# Designing an antibody Fv against a bacterial biotin carboxyl carrier protein

The target was the biotin carboxyl carrier protein of bacterial acetyl-CoA carboxylase: GHTVKSPMVGTFYRASNPGAKPFVEIGDTIKEGETICIVEAMKILNEIEADKSGTVTKILVDNGQAVEYGQPLYVIE

The starting binder was an antibody Fv: VH: EVQLQESGPSLVKPSQTLSLTCSVTGDSTGYAIFNWIRKFPGNKLEYMGYINGLGKIYYNPSLKSRISITRDTSKNQYYLQLNSVTTEDTATYYCARTNVDGGIEYWGQGTTLTVSS VL: DVLMTQTPLSLPVSLGDQASISCRSSQSLLDSDGEDYLEWYLQKPGQSPKLLIYKASNRASGVPDRFSGSGSGTDFTLKISRVEAEDLGVYYCFQYNEKSYTFGAGTKLELK

Co-folded model of the target and the binder:
Amino acid sequence: GHTVKSPMVGTFYRASNPGAKPFVEIGDTIKEGETICIVEAMKILNEIEADKSGTVTKILVDNGQAVEYGQPLYVIE
Amino acid sequence: EVQLQESGPSLVKPSQTLSLTCSVTGDSTGYAIFNWIRKFPGNKLEYMGYINGLGKIYYNPSLKSRISITRDTSKNQYYLQLNSVTTEDTATYYCARTNVDGGIEYWGQGTTLTVSS
Amino acid sequence: DVLMTQTPLSLPVSLGDQASISCRSSQSLLDSDGEDYLEWYLQKPGQSPKLLIYKASNRASGVPDRFSGSGSGTDFTLKISRVEAEDLGVYYCFQYNEKSYTFGAGTKLELK
Repeated sequence: GHTVKSPMVGTFYRASNPGAKPFVEIGDTIKEGETICIVEAMKILNEIEADKSGTVTKILVDNGQAVEYGQPLYVIE
Repeated sequence: EVQLQESGPSLVKPSQTLSLTCSVTGDSTGYAIFNWIRKFPGNKLEYMGYINGLGKIYYNPSLKSRISITRDTSKNQYYLQLNSVTTEDTATYYCARTNVDGGIEYWGQGTTLTVSS
Repeated sequence: DVLMTQTPLSLPVSLGDQASISCRSSQSLLDSDGEDYLEWYLQKPGQSPKLLIYKASNRASGVPDRFSGSGSGTDFTLKISRVEAEDLGVYYCFQYNEKSYTFGAGTKLELK
């Protein structure tokens, strides 16, 4: 399947709000351009969009974890 | 440690606009919700709305025609406006911030506002 | 709108008693992610509210283990196993599903 990768270094968050329902869960169908997570760098929150449509089959990073440029975040099929 | 402090007038006349400022210090992340909550005489709490780190806003539907929540991120300040107030808007107003994992953990001391002619 | 009904509204106790406070929602607070989006707060006289429990059953940092939350869906309970003087005040449940944010009316825990 296709992997959706982080476009930047930062801290990964699965929801727009702390403690809230995540943007996506395993089994969700998502569309290209849809917000799927946040990466925070230097207190600036960046919404990360899906680069392809598909069904999320894996989530590869934990909420609140550091990510690097190009790091896989989700697998979609 | 995150600290919040409400400021603004203690008395407003009916039909005027209430304006409050929340000043925040000690915050180490942009990943947060900044909430406005009020407590009426008689201890009823009402959730008024929020602004989050992305600038997204929620308003309680019962207030949505009158309420405005804004921010100035360079000053780390958050603002509440409530238009066309009546005596029923008399309350203690709190600003409050979520913990990174959720839950409204950081509260200001509250500021009491009376609406009276 | 999600309505939150707390019972009792007033709960007189003696120190050392077990106390139990109920919160019922008009809609399920259990989300598809398996979490119940319900919190409990205590407001002591002269203080701002303080978070006790998040996601129905998780104690917030620094909250004594005599406090426990339970329940799922529409029915939730906060228990205090041994009431201490510092526990007196008004307890609120709070729901924050995707579309609304609602407090219960409060339960005043007070000495007999």

HC and LC mark the binder's heavy and light chains, each numbered sequentially. Residues without either label belong to the target. Every structure here was predicted, and every binding outcome was computed from those models rather than measured.

The site combined a loop from Ala15 to Pro22 with the strand residues Tyr13, Ile38, Glu40, Leu45 and Glu47, and nearby Lys43. CDR-H1 reached across from Lys43 and Glu40 to Pro18, CDR-H2 met Asn17 and the strands, and the light chain faced Gly19 through Lys21.

## Along the Asn17 to Gly19 loop

Round 1 put tyrosine in place of HC Asn52, lysine in place of HC Leu54 and leucine in place of HC Asn99. Predicted binding was far weaker than for the starting design. Asn52 in HC had hydrogen-bonded to Asn17, HC Leu54 had rested on Ser16, Ile38, Leu45 and Glu47, and HC Asn99 had grazed Pro18. The variant could not be placed reliably. Crowding a polar contact and adding charge to a partly greasy patch were both plausible causes.

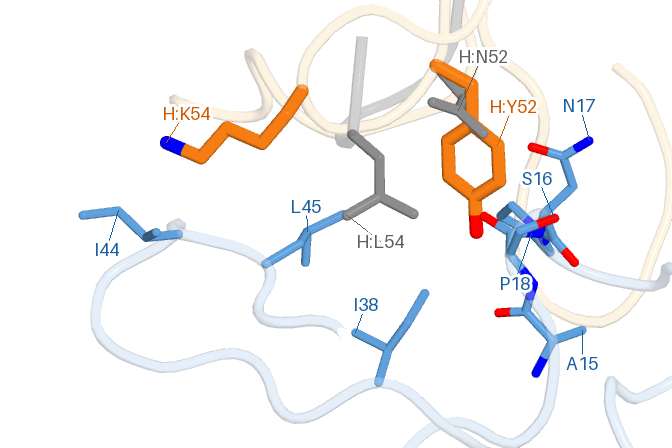
Tyrosine in place of HC Asn52 and lysine in place of HC Leu54, overlaid on the earlier pose near Asn17, Ile38 and Leu45, with old side chains gray, new ones orange and target residues blue. Throughout, dashed lines are the polar contacts of just the one model drawn; some don't hold up in repeat predictions, and the text doesn't count them.

Round 2 tried tryptophan in place of LC Lys55, in CDR-L2, and computed binding went up. The lysine had lain against Gly19, whereas the tryptophan only brushed it, so the contacts did not explain the gain. Removing a charge beside an uncharged stretch of loop may have helped. This variant became the current lead.

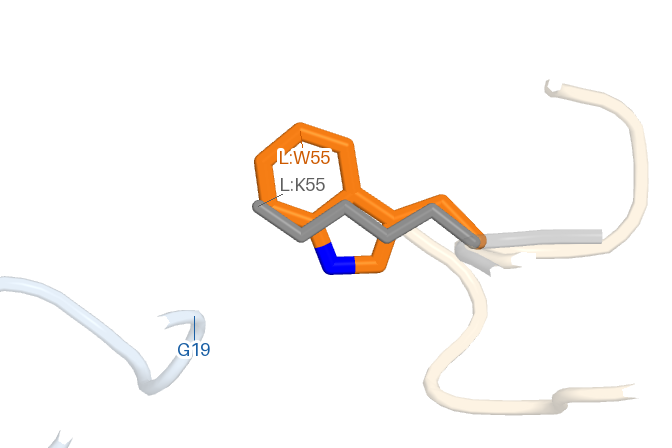
Tryptophan in place of LC Lys55, beside Gly19.

## CDR-H1 at Glu40

With serine in place of HC Thr29 and valine in place of HC Thr98, round 3 was expected to reduce affinity sharply. The first threonine had hydrogen-bonded to Glu40, and the second, in CDR-H3, had touched Pro18. No dependable pose emerged. Both replacements looked mild, one dropping a methyl and the other exchanging a hydroxyl for a methyl, and their effects could not be separated.

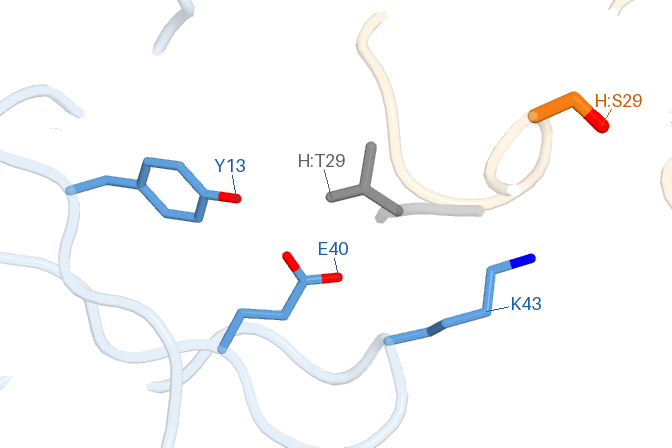
Serine in place of HC Thr29, overlaid on the earlier pose near Tyr13, Glu40 and Lys43.

In round 4, leucine in place of HC Gly30 made predicted binding much weaker. The backbone hydrogen bond to Glu40 survived, and the new side chain met Lys43 and Leu45. However, HC Asp27 lost its backbone bond to Lys43, HC Tyr31 left Leu45, and HC Lys56 lost a salt bridge to Glu47. The added bulk apparently displaced its neighbors.

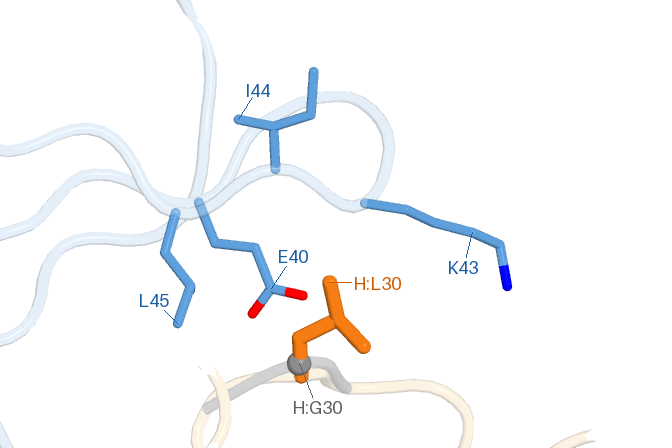
Leucine in place of HC Gly30, with Glu40, Lys43 and Leu45.

## CDR-L1 at Lys21

Round 5 combined glutamine in place of LC Asp31 with lysine in place of LC Ser32, a pair expected to enhance affinity. The aspartate's salt bridge and the serine's hydrogen bond to Lys21 both disappeared. The glutamine found no lasting partner, while the lysine bridged to Asp28 despite sitting near the like charge of Lys21. Elsewhere, HC Asp27 gained a salt bridge to Lys43 and HC Thr98 left Pro18. The new ion pairs perhaps outweighed the losses, and both replacements were carried forward.

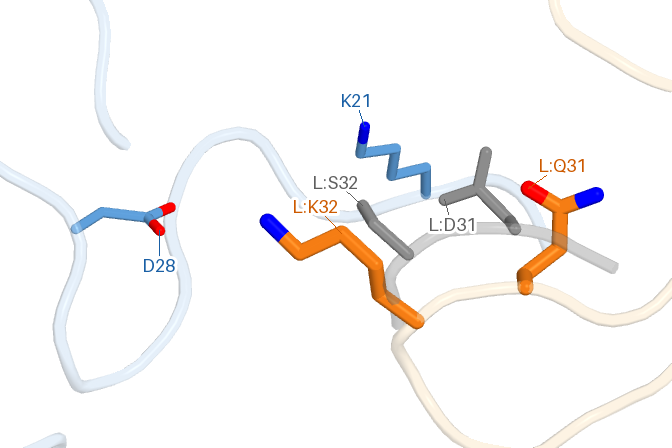
Glutamine in place of LC Asp31 and lysine in place of LC Ser32, with Lys21 and Asp28.

## From Lys43 across to Pro18

Round 6 brought valine in place of HC Asp27, lysine in place of HC Tyr31 and leucine in place of LC Tyr96. Computed binding fell steeply, and the model gave no trustworthy pose. Gone were the acid that had paired with Lys43 and the light-chain tyrosine that had bonded to the Gly19 backbone. HC Tyr31 had covered Tyr13, Ala15, Asn17, Pro18 and Leu45 while bonding to the backbone of Ala15 and Asn17. A flexible lysine seemed a poor substitute for that ring, though it was not tested alone.

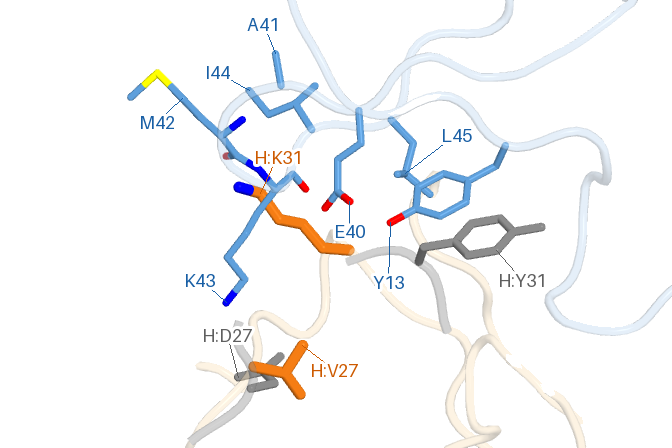
Lysine in place of HC Tyr31 and valine in place of HC Asp27, overlaid on the earlier pose near Tyr13, Glu40, Lys43 and Leu45.

For round 7, alanine in place of HC Thr29 and tyrosine in place of HC Ile33 gave far weaker predicted binding. Alanine could not keep the hydrogen bond to Glu40, and the tyrosine touched Pro18 but no longer Asn17. New bonds, from the HC Ser28 backbone to Lys43 and from LC Trp55 to the Gly19 backbone, evidently did not compensate.

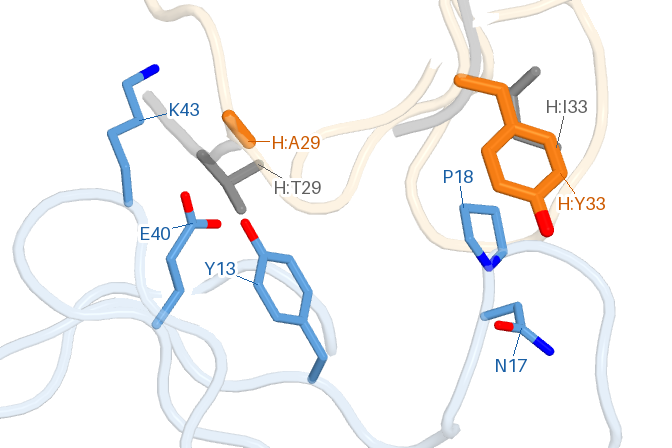
Tyrosine in place of HC Ile33 and alanine in place of HC Thr29, near Asn17, Pro18 and Glu40, with the old binder overlaid on the new pose.

Round 8 used threonine in place of HC Gly30, threonine in place of HC Asp101 and arginine in place of LC Tyr96. Computed binding went down a long way. HC Thr30 kept the backbone bond to Glu40 and added bonds to Glu40 and the Lys43 backbone. HC position 101 still skimmed Pro18 and Gly19, and the arginine still bonded to Gly19. These contacts left the drop unexplained, although round 4 hinted that the glycine's small size or flexibility mattered.

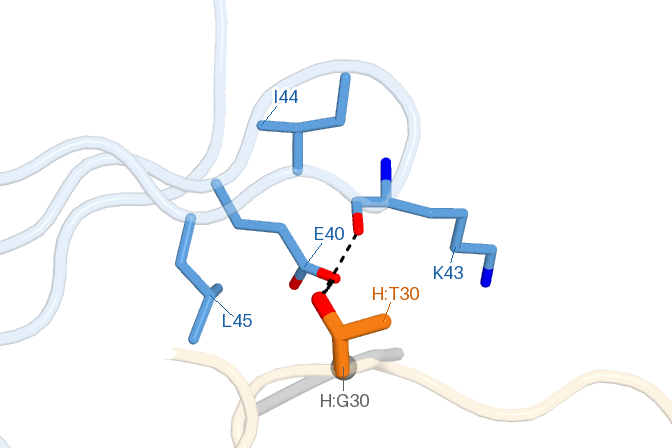
Threonine in place of HC Gly30, with Glu40, Lys43 and Leu45.

## Around Asn17 and Pro18

In round 9 came arginine in place of HC Asp27, aspartate in place of HC Asn52 and tyrosine in place of HC Gly53. Together they were expected to reduce affinity greatly. Reversing the charge removed the salt bridge to Lys43. HC Asp52 still bonded to Asn17, and the tyrosine settled against Ser16, Asn17 and Leu45. HC Thr29 and HC Val100 gained contacts too, but HC Tyr50 lost its bond to Asn17, and HC Leu54 came away from Ile38 and Leu45. The new ring may have pushed CDR-H2 out of position.

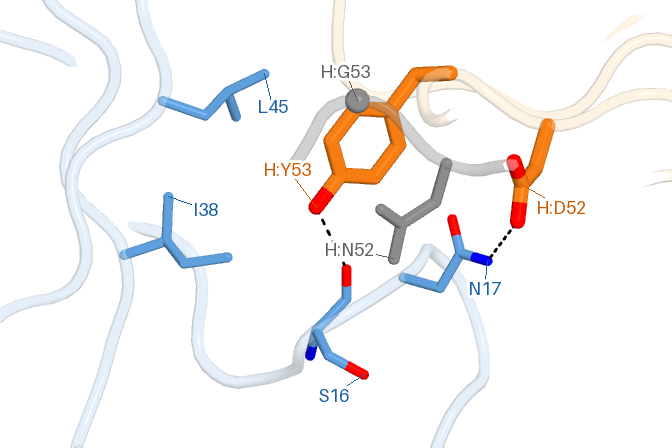
Tyrosine in place of HC Gly53 and aspartate in place of HC Asn52, with Ser16, Asn17, Ile38 and Leu45.

Round 10 paired leucine in place of HC Ile33 with asparagine in place of LC Asp36, and predicted binding was much weaker. Leucine lay against Asn17 and Pro18 as isoleucine had, and neither residue at LC position 36 held a steady target contact. HC Thr29 gained a bond to Tyr13 while HC Leu54 lost Ile38, shifts that hardly accounted for so large a fall.

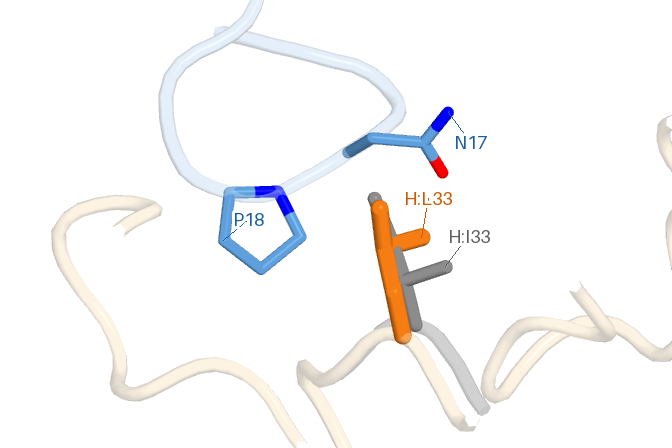
Leucine in place of HC Ile33, against Asn17 and Pro18.

Round 11 introduced isoleucine in place of HC Ser28, leucine in place of HC Ile33 and aspartate in place of LC Gln31. Predicted binding was stronger, and this became the current lead. HC position 28 still only grazed Lys43, and the leucine kept the contacts with Asn17 and Pro18. The restored aspartate regained its salt bridge to Lys21, a plausible but unisolated source of the gain. Leucine was therefore tolerated here, which cast suspicion on the LC Asp36 replacement in round 10.

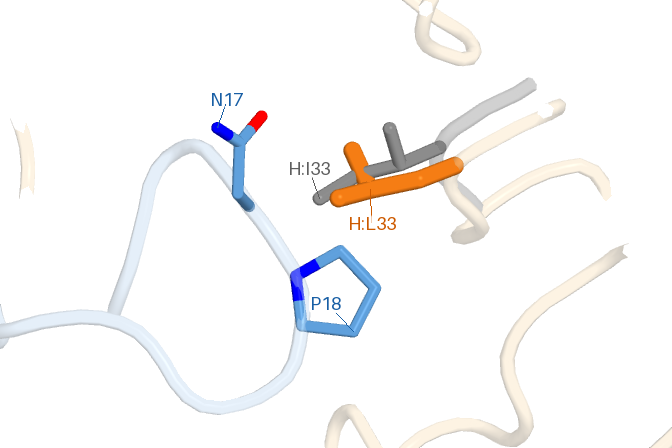
Leucine in place of HC Ile33, with Asn17 and Pro18 alongside.

## The charged flanks at Lys43 and Lys21

Serine in place of HC Ile28, lysine in place of HC Thr29 and histidine in place of HC Asp101 made up round 12. Computed binding dropped heavily. HC positions 28 and 101 kept their glancing contacts, but the lysine lost the threonine's hydrogen bonds to Tyr13 and Glu40 and formed no salt bridge in return. HC Asp27 also lost its ion pair with Lys43. A long, positive side chain probably fitted poorly so close to that lysine.

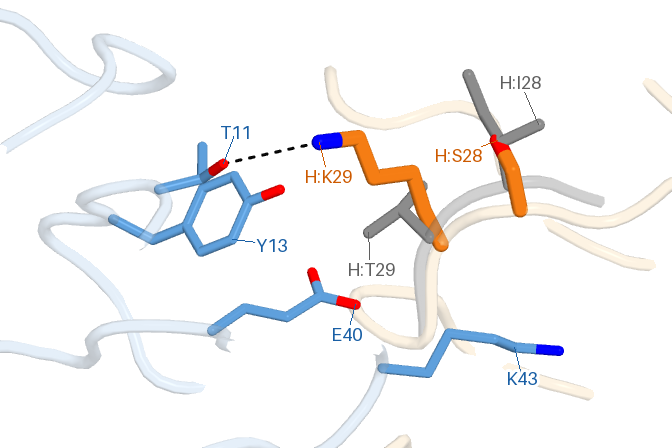
Lysine in place of HC Thr29 and serine in place of HC Ile28, with Thr11, Tyr13, Glu40 and Lys43.

Round 13, with tryptophan in place of HC Gly30, aspartate in place of HC Leu54 and glutamate in place of LC Tyr37, was expected to reduce affinity severely. The tryptophan kept the backbone bond to Glu40 and leaned on Lys43, but HC Asp27 lost its hold on Lys43 and HC Thr29 its bond to Glu40. The aspartate gave up the leucine's fit against Ile38, Leu45 and Glu47, and the glutamate abandoned Ala20. Bulk in CDR-H1 and acids on nonpolar surfaces probably outweighed scattered gains elsewhere.

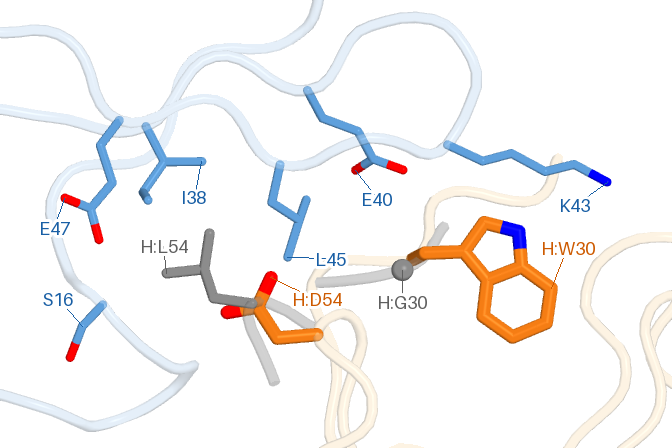
Tryptophan in place of HC Gly30 and aspartate in place of HC Leu54, with Ile38, Glu40, Lys43, Leu45 and Glu47.

Round 14 tested tyrosine in place of LC Lys32, and computed binding was essentially unchanged. By then the lysine had no steady target contact, and the tyrosine merely brushed Lys21, suggesting that the position contributed little in this setting. The current lead kept its lysine.

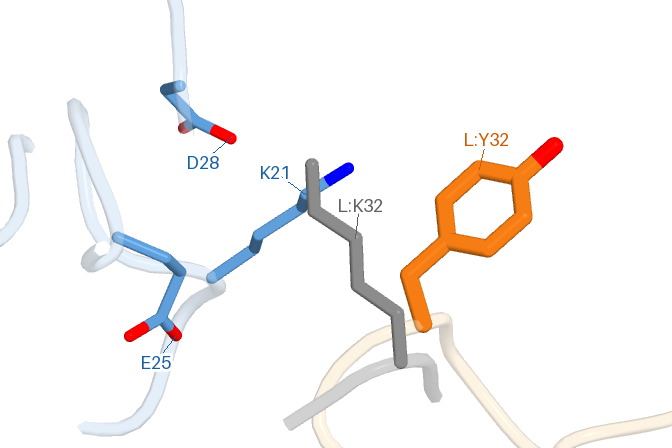
Tyrosine in place of LC Lys32, with Lys21, Glu25 and Asp28.

Round 15 set threonine in place of HC Ile28, proline in place of HC Gly30 and threonine in place of HC Tyr31. Predicted binding was far weaker, with no reliable pose. HC Ile28 had been marginal at Lys43, so the other replacements were likelier causes. Proline lacks a backbone NH to offer Glu40, and threonine is too small to span the tyrosine's surface from Tyr13 to Leu45.

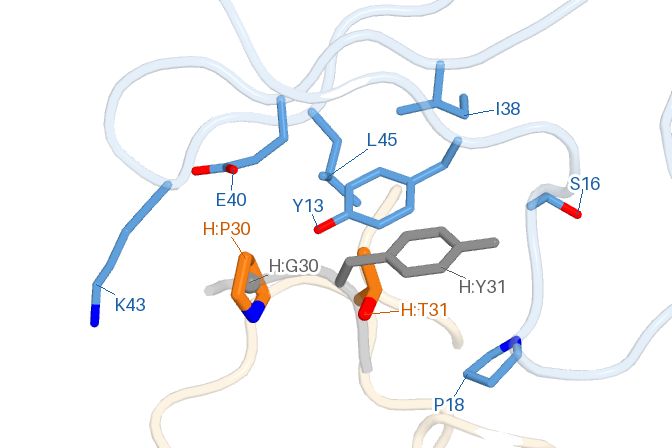
Threonine in place of HC Tyr31 and proline in place of HC Gly30, overlaid on the earlier pose near Tyr13, Pro18, Glu40 and Leu45.

## The complex as a whole

The best design overall came from round 11: VH: EVQLQESGPSLVKPSQTLSLTCSVTGDITGYALFNWIRKFPGNKLEYMGYINGLGKIYYNPSLKSRISITRDTSKNQYYLQLNSVTTEDTATYYCARTNVDGGIEYWGQGTTLTVSS VL: DVLMTQTPLSLPVSLGDQASISCRSSQSLLDKDGEDYLEWYLQKPGQSPKLLIYWASNRASGVPDRFSGSGSGTDFTLKISRVEAEDLGVYYCFQYNEKSYTFGAGTKLELK

It differed from the start at HC Ile28, HC Leu33, LC Lys32 and LC Trp55. Its predicted binding was far stronger, and its interface was modelled with confidence.

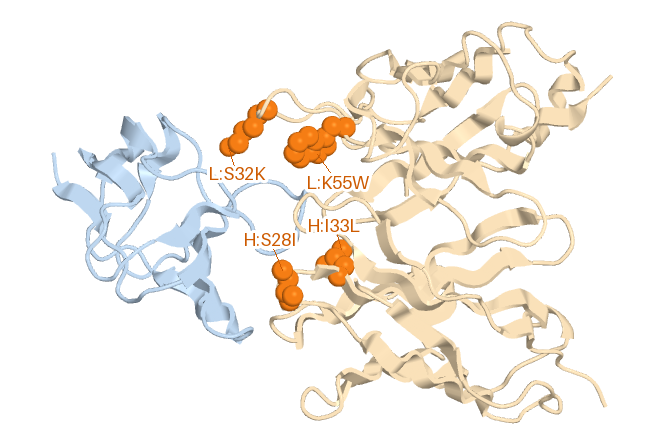
The final complex, with the target pale blue, the binder pale orange and side chains that differ from the start as orange spheres.

The predictions favored a largely intact CDR-H1: an acid at HC position 27 for Lys43, threonine at 29 for Tyr13 and Glu40, glycine at 30, tyrosine at 31, and leucine or isoleucine at 33 against Asn17 and Pro18. In CDR-H2, they favored HC Tyr50 and HC Asn52 bonding to Asn17, HC Leu54 covering Ile38 and Leu45, and HC Lys56 pairing with Glu47. On the light chain, they favored tryptophan over lysine at 55, tyrosine at 37 against Ala20 and probably an acid at 31 for Lys21, while position 32 accepted lysine or tyrosine.

They disfavored a side chain at HC position 30, even one that added contacts. Positive charge in CDR-H1, charge at HC position 54 and bulk at HC position 53 also looked best avoided, though that evidence came only from combined replacements.